Sequence edits in a minibinder against an FHA domain-containing protein

The target was an FHA domain-containing protein from Chloroflexota.

Target sequence: MAHMEEISPMPLNHKPAHLVVLASGQSIPLDAPPMTVGRRDDTQIVPYPDINFNDRSVGRRHAIIDKQEGYTIEDLNTPNGTRLNSVLLTPKQKYPLHDGDILKFGAVQVRFEHEL

Starting binder sequence: SRERRERFLARLRRLFAEGRIPKLPDNYIRALILYSFNALEDSEDEEERREIEDMIRRMEEVLLENLRRRQ

The predicted pose of the binder on its target:
Amino acid sequence: MAHMEEISPMPLNHKPAHLVVLASGQSIPLDAPPMTVGRRDDTQIVPYPDINFNDRSVGRRHAIIDKQEGYTIEDLNTPNGTRLNSVLLTPKQKYPLHDGDILKFGAVQVRFEHEL
Amino acid sequence: SRERRERFLARLRRLFAEGRIPKLPDNYIRALILYSFNALEDSEDEEERREIEDMIRRMEEVLLENLRRRQ
């Protein structure tokens, strides 16, 4: 049997996944996980989120997208929640993301795209 | 869960004690801040809550200082 883990180095800089905003087509690279998702507070100078959606239905501290072996999404217990393929996520739990998944942060819809 | 929150806080306290926070990438610090707000929401102990609030403030200060240095 081949020793695949010794011979097949995994590039640490694989192409990142993207979030594609459905309404605008804007593509947001997920190139530096963990990445914070939210709505910037325009009344304060704060150094977050990484991914800003300027929509009142999106919480200031809405979600975190991280990557271990694969990408995950975690809702941080927000008033309008996070949906993954129409299913409302349980807050504070991590869910795997796969190419083609539809995420909804409040009213903002994006498609998760990851060409492997 | 309570165990997940307690493990997070123990890790965060260690990062502070070891002087590691200023050396972390900004995106990692941002995630720590957001998870700290989650821990704060679930904390019922006044002393713990004040500690978490202090850690959040200190992490925000690191990020704002990093921003100033880029100017």

All structures and binding effects below are model predictions, and experiments could show otherwise.

Round 1. The edit pair Y35P+N38Q was predicted to underperform the parent, here the starting design, by a wide margin. In the parent's second helix, Y35 lay against target I64, E74 and L76 and hydrogen-bonded to E74. N38 touched target L76 and K92 and hydrogen-bonded to the L76 backbone. The variant could not be placed reliably on the target. Proline may have distorted the helix, although its effect could not be separated from that of N38Q.

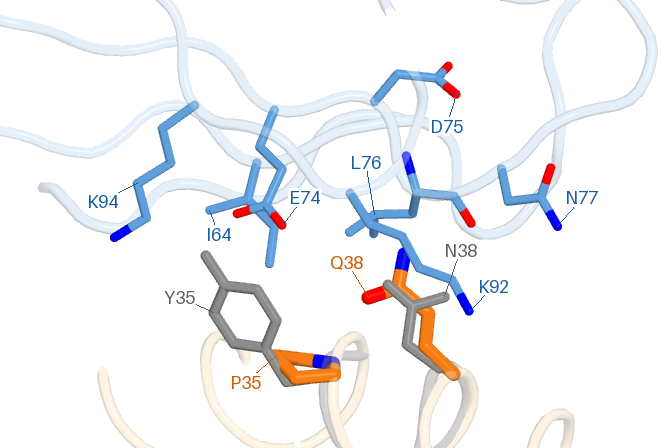
Y35P+N38Q laid onto the parent's pose near target I64, E74, L76 and K92, with old side chains gray, new ones orange and target residues blue. Each close-up shows one of several predicted models, with close polar atoms joined by dashes; the discussion ignores those that don't recur across predictions.

Round 2. N38S+L67M likely gave a better binder than the parent. S38 traded the asparagine's contacts for a backbone hydrogen bond with target K92. In the third helix, M67 reached target I45, where leucine had made no lasting contact. Binder E41 also gained a hydrogen bond to target N77, while binder N27 lost its packing against target A32 and binder R30 its bond to the target P47 backbone. Either edit could have supplied the gain, and both were carried into the new parent.

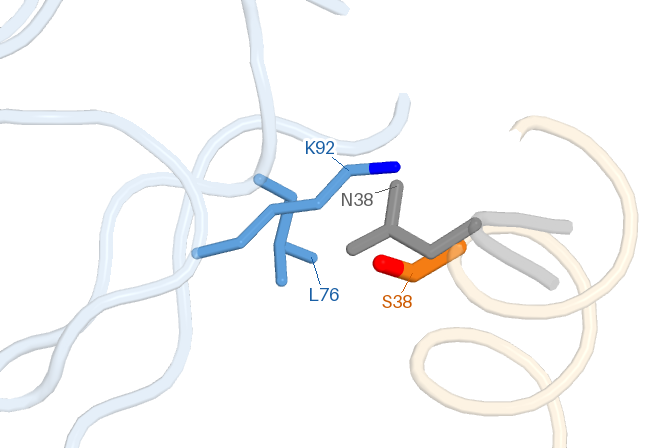
N38S with target L76 and K92.

Round 3. L63M probably left the binder holding the target just as tightly. Leucine and methionine at this third-helix position both rested on target V46, suggesting that either medium-sized hydrophobic side chain would serve. The parent was retained.

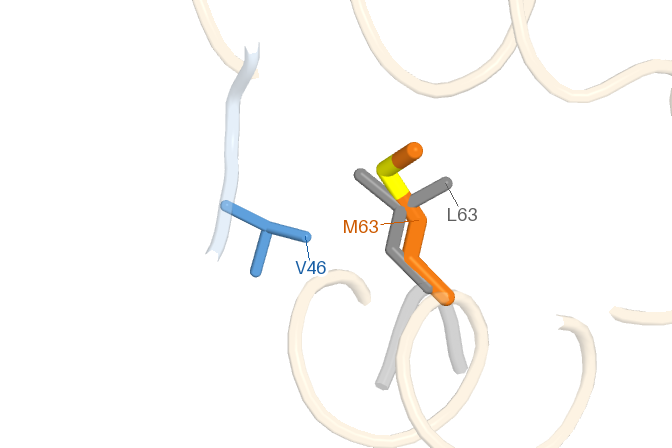
L63M with target V46.

Round 4. The predicted affinity with A31F trailed far behind the parent's. A31, in the second helix, sat against target P34. Phenylalanine kept that contact and also reached target I64, so the contacts alone did not explain the drop. The ring may have been too bulky for a spot where the helix approached the target closely. The edit was discarded.

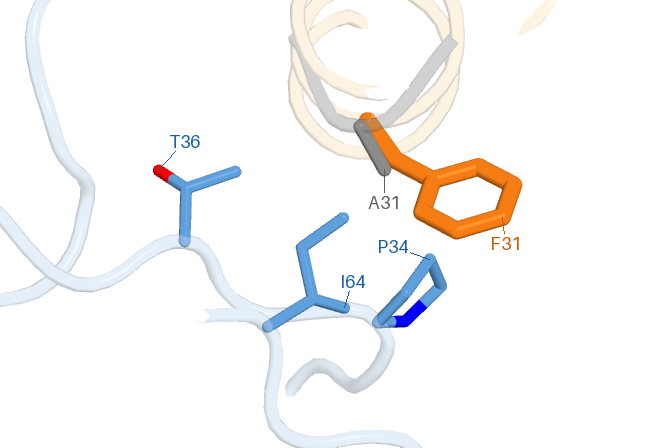
A31F with target P34, T36 and I64.

Round 5. The F8E variant was predicted to bind about as well as the parent. F8, in the first helix, only grazed target E5, and glutamate made no persistent target contact. Binder N27 regained its packing against target A32. Position 8 appeared to lie outside the working interface, and the parent was kept.

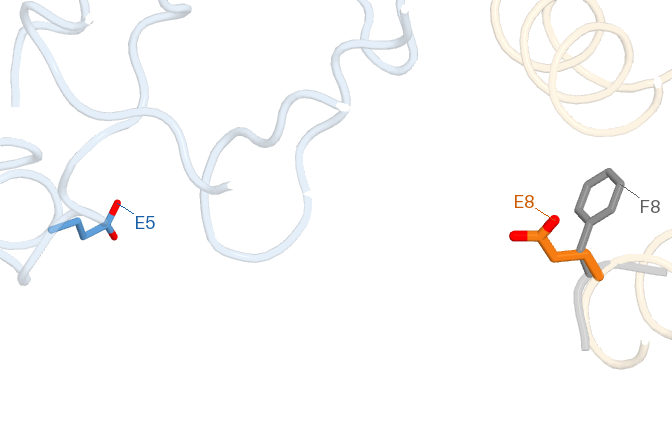
F8E with target E5.

Round 6. Predicted binding improved after L34F. In the middle of the second helix, L34 had contacted target T36, R61, I64 and L76. Phenylalanine kept all of these and extended to target Y48 and P49. The binder shifted on the target, with its M67 now meeting target P47 and its N27 packing against target A32. The larger ring probably filled this largely nonpolar pocket more completely. This variant became the parent.

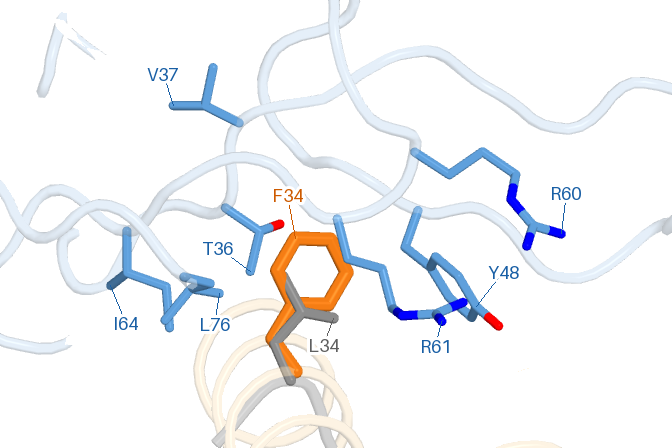
L34F with target T36, Y48, R61, I64 and L76.

Round 7. N27V+E41D fell far short of the parent in predicted binding. Early in the second helix, N27 had hydrogen-bonded to the backbone of target A32, P33 and P34. Valine, which has no polar side-chain group, only brushed that loop and target D50. Further along the helix, the shorter D41 lost the glutamate's hydrogen bond to target N77 and salt bridge with target K92. Binder M67 also left target P47. This round alone could not apportion the damage, and neither edit was kept.

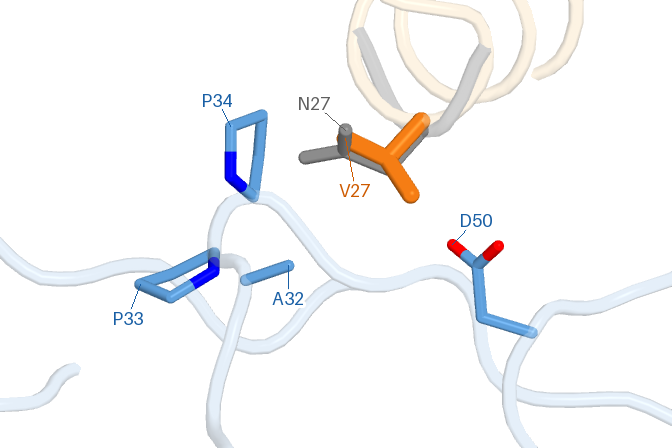
N27V with target A32, P33, P34 and D50.

Round 8. F34R likely made a far poorer binder than the parent. F34 had occupied the pocket formed by target T36, Y48, P49, R61, I64 and L76, whereas the arginine variant had no dependable bound arrangement. Burying a positive charge among nonpolar groups, next to target R61, was presumably costly. F34 was retained.

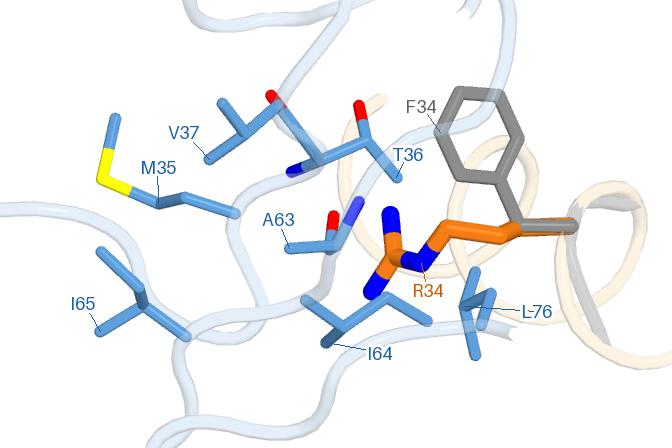
F34R laid onto the parent's pose near target T36, I64 and L76.

Round 9. E41D+E60D probably left the binder holding the target less tightly. D41 again lost the links to target N77 and K92. In the third helix, E60 had lain against target V46 and Y48 and hydrogen-bonded to Y48, but the shorter aspartate only skimmed target I45 and P47. Binder R30 and I33 lost target Y48, and binder N27 its packing against target A32. New contacts from binder I33 to target P47 and binder F37 to target V46 apparently did not compensate. The parent was unchanged.

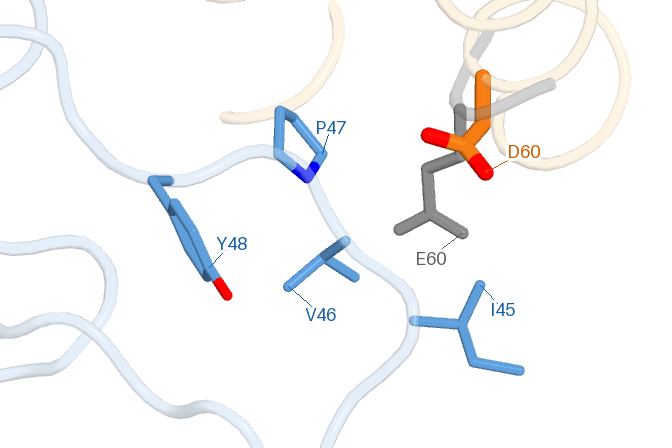
E60D with target I45, V46, P47 and Y48.

Round 10. The modelled affinity with Y35G roughly equalled the parent's. Glycine gave up the tyrosine's packing against target I64, E74 and L76 and its hydrogen bond to E74, keeping only a faint touch on I64. Despite those contacts, Y35 therefore seemed to contribute little, and their loss was unlikely to explain round 1. The edit was not adopted.

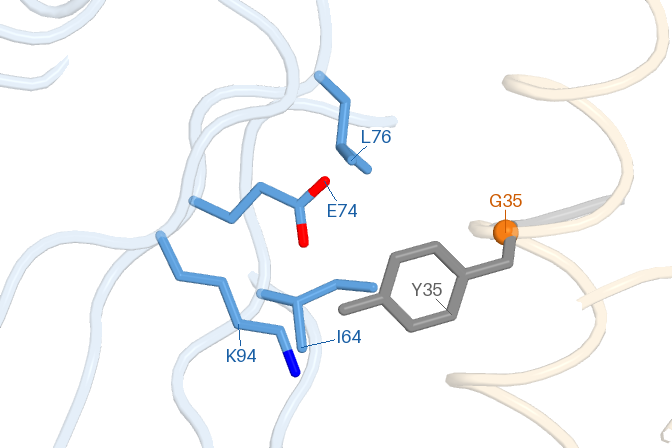
Y35G with target I64, E74 and L76.

Round 11. The E60Y variant was predicted to be a weaker binder than the parent. Tyrosine lay along target I45, V46 and P47 but lost the glutamate's packing and hydrogen bond with target Y48. As in round 9, binder R30 and I33 lost Y48, I33 met target P47, and binder N27 stopped packing against target A32. The shared pattern suggested that E60 helped hold Y48 against the binder, so the glutamate stayed.

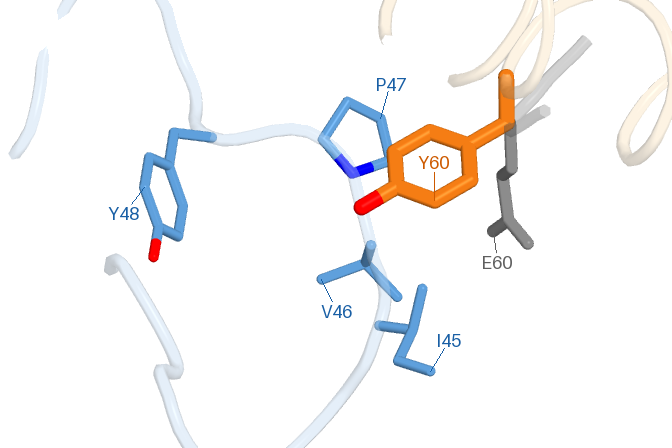
E60Y with target I45, V46, P47 and Y48.

Round 12. Predicted binding dropped sharply after F34A+Y35R. Alanine left the binder's position 34 only lightly touching target T36, R61, I64 and L76. R35 contacted target I64 and formed a salt bridge with target E74, but sat near the like charge of target K94. Binder R4 lost its own salt bridge with E74, and binder N27 and I33 lost packing against target A32 and Y48, respectively. The emptied pocket was a plausible cause, though R35 may have contributed. Both edits were discarded.

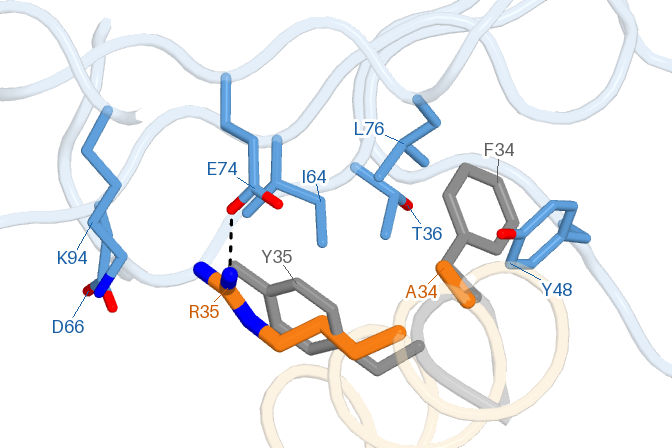
F34A+Y35R with target T36, Y48, I64, E74, L76 and K94.

Round 13. E41D alone was predicted to match the parent. The hydrogen bond to target N77 and salt bridge with target K92 disappeared at little apparent cost, perhaps because water competes well for such surface partners. This pointed to N27V and E60D as the main liabilities in rounds 7 and 9, although neither was tested alone. The parent was retained.

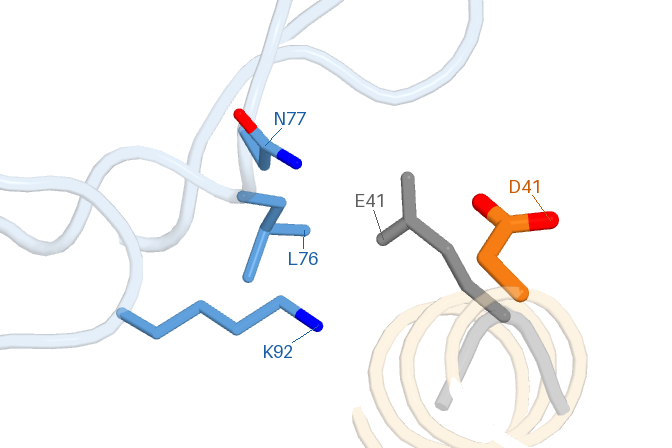
E41D with target L76, N77 and K92.

Round 14. R4Y likely gave a binder on par with the parent. From the first helix, R4 had formed a salt bridge with target E74 and a hydrogen bond to the target K92 backbone. Tyrosine made only a hydrogen bond to E74, and binder E41 lost its links to target N77 and K92. These charge pairs appeared dispensable. The edit was not carried forward.

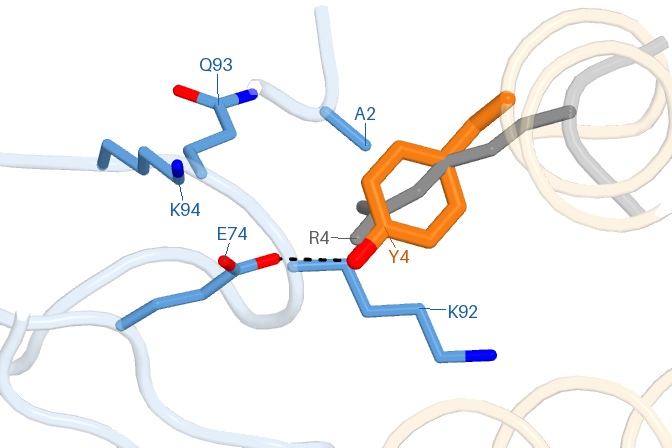
R4Y with target E74 and K92.

Round 15. F37M probably weakened binding to the target. Both side chains at this second-helix position lay against target R61. With methionine, however, binder I33 and F34 lost target Y48, and binder E41 lost its bond to target N77. The flat, rigid ring may have suited the arginine better and steadied the neighbouring contacts. F37 was kept.

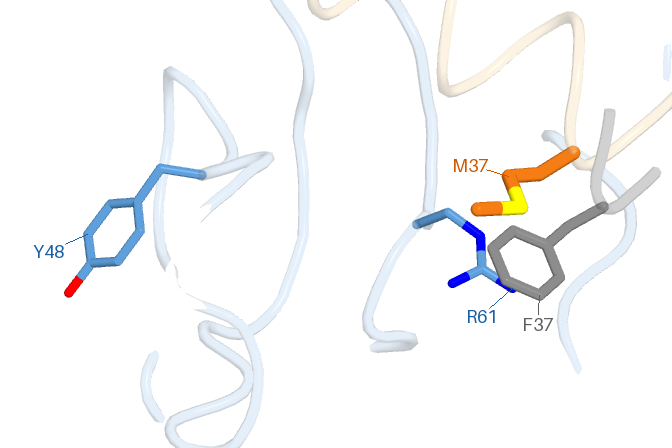
F37M with target Y48 and R61.

Round 16. The computed affinity with Y28N+E41M was about equal to the parent's. In the second helix, Y28 had rested on target P34, which asparagine scarcely reached. M41 replaced the glutamate's polar links to target N77 and K92 with simple packing against N77. Both positions appeared tolerant, and the parent was retained.

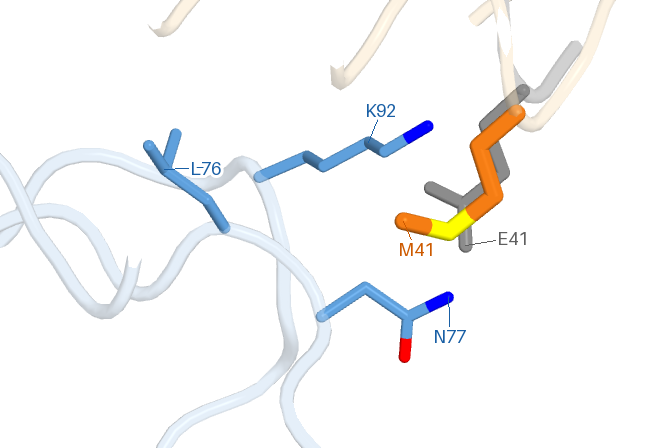
E41M with target L76, N77 and K92.

The best design came from round 6 and carried L34F+N38S+L67M. It was predicted to bind far better than the starting design, with a confidently modelled interface.

Final binder sequence: SRERRERFLARLRRLFAEGRIPKLPDNYIRALIFYSFSALEDSEDEEERREIEDMIRRMEEVLLENMRRRQ

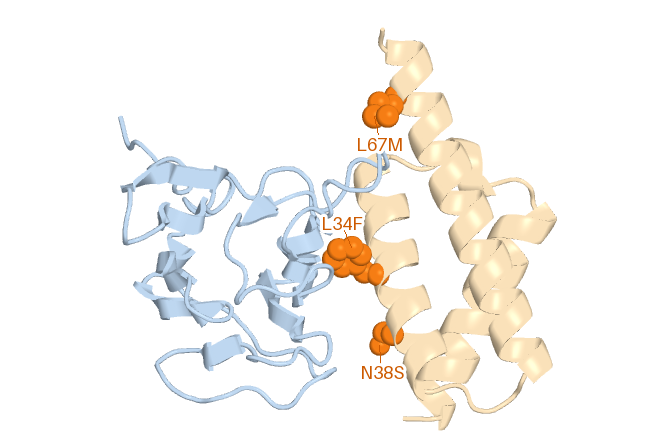
The final complex, with the target pale blue, the binder pale orange and side chains that differ from the start shown as orange spheres.

The predictions favored an interface carried by the binder's second helix and supported by its third. Binder position 34 preferred a large aromatic side chain in the pocket of target T36, Y48, P49, R61, I64 and L76. Position 37 favored phenylalanine against target R61, and position 31 a small residue against target P34. Asparagine at 27, bonded to the backbone of target residues 32 to 34, and glutamate at 60, bonded to target Y48, also appeared important. Serine at 38 and methionine at 67 were favored as a pair. Binder positions 4, 8, 28, 35, 41 and 63 each tolerated at least one substitution with little predicted effect. The predictions argued against arginine at 34, bulk at 31, methionine at 37 and tyrosine at 60. On the weaker evidence of paired edits, they also disfavored valine at 27, alanine at 34, proline at 35 and aspartate at 60.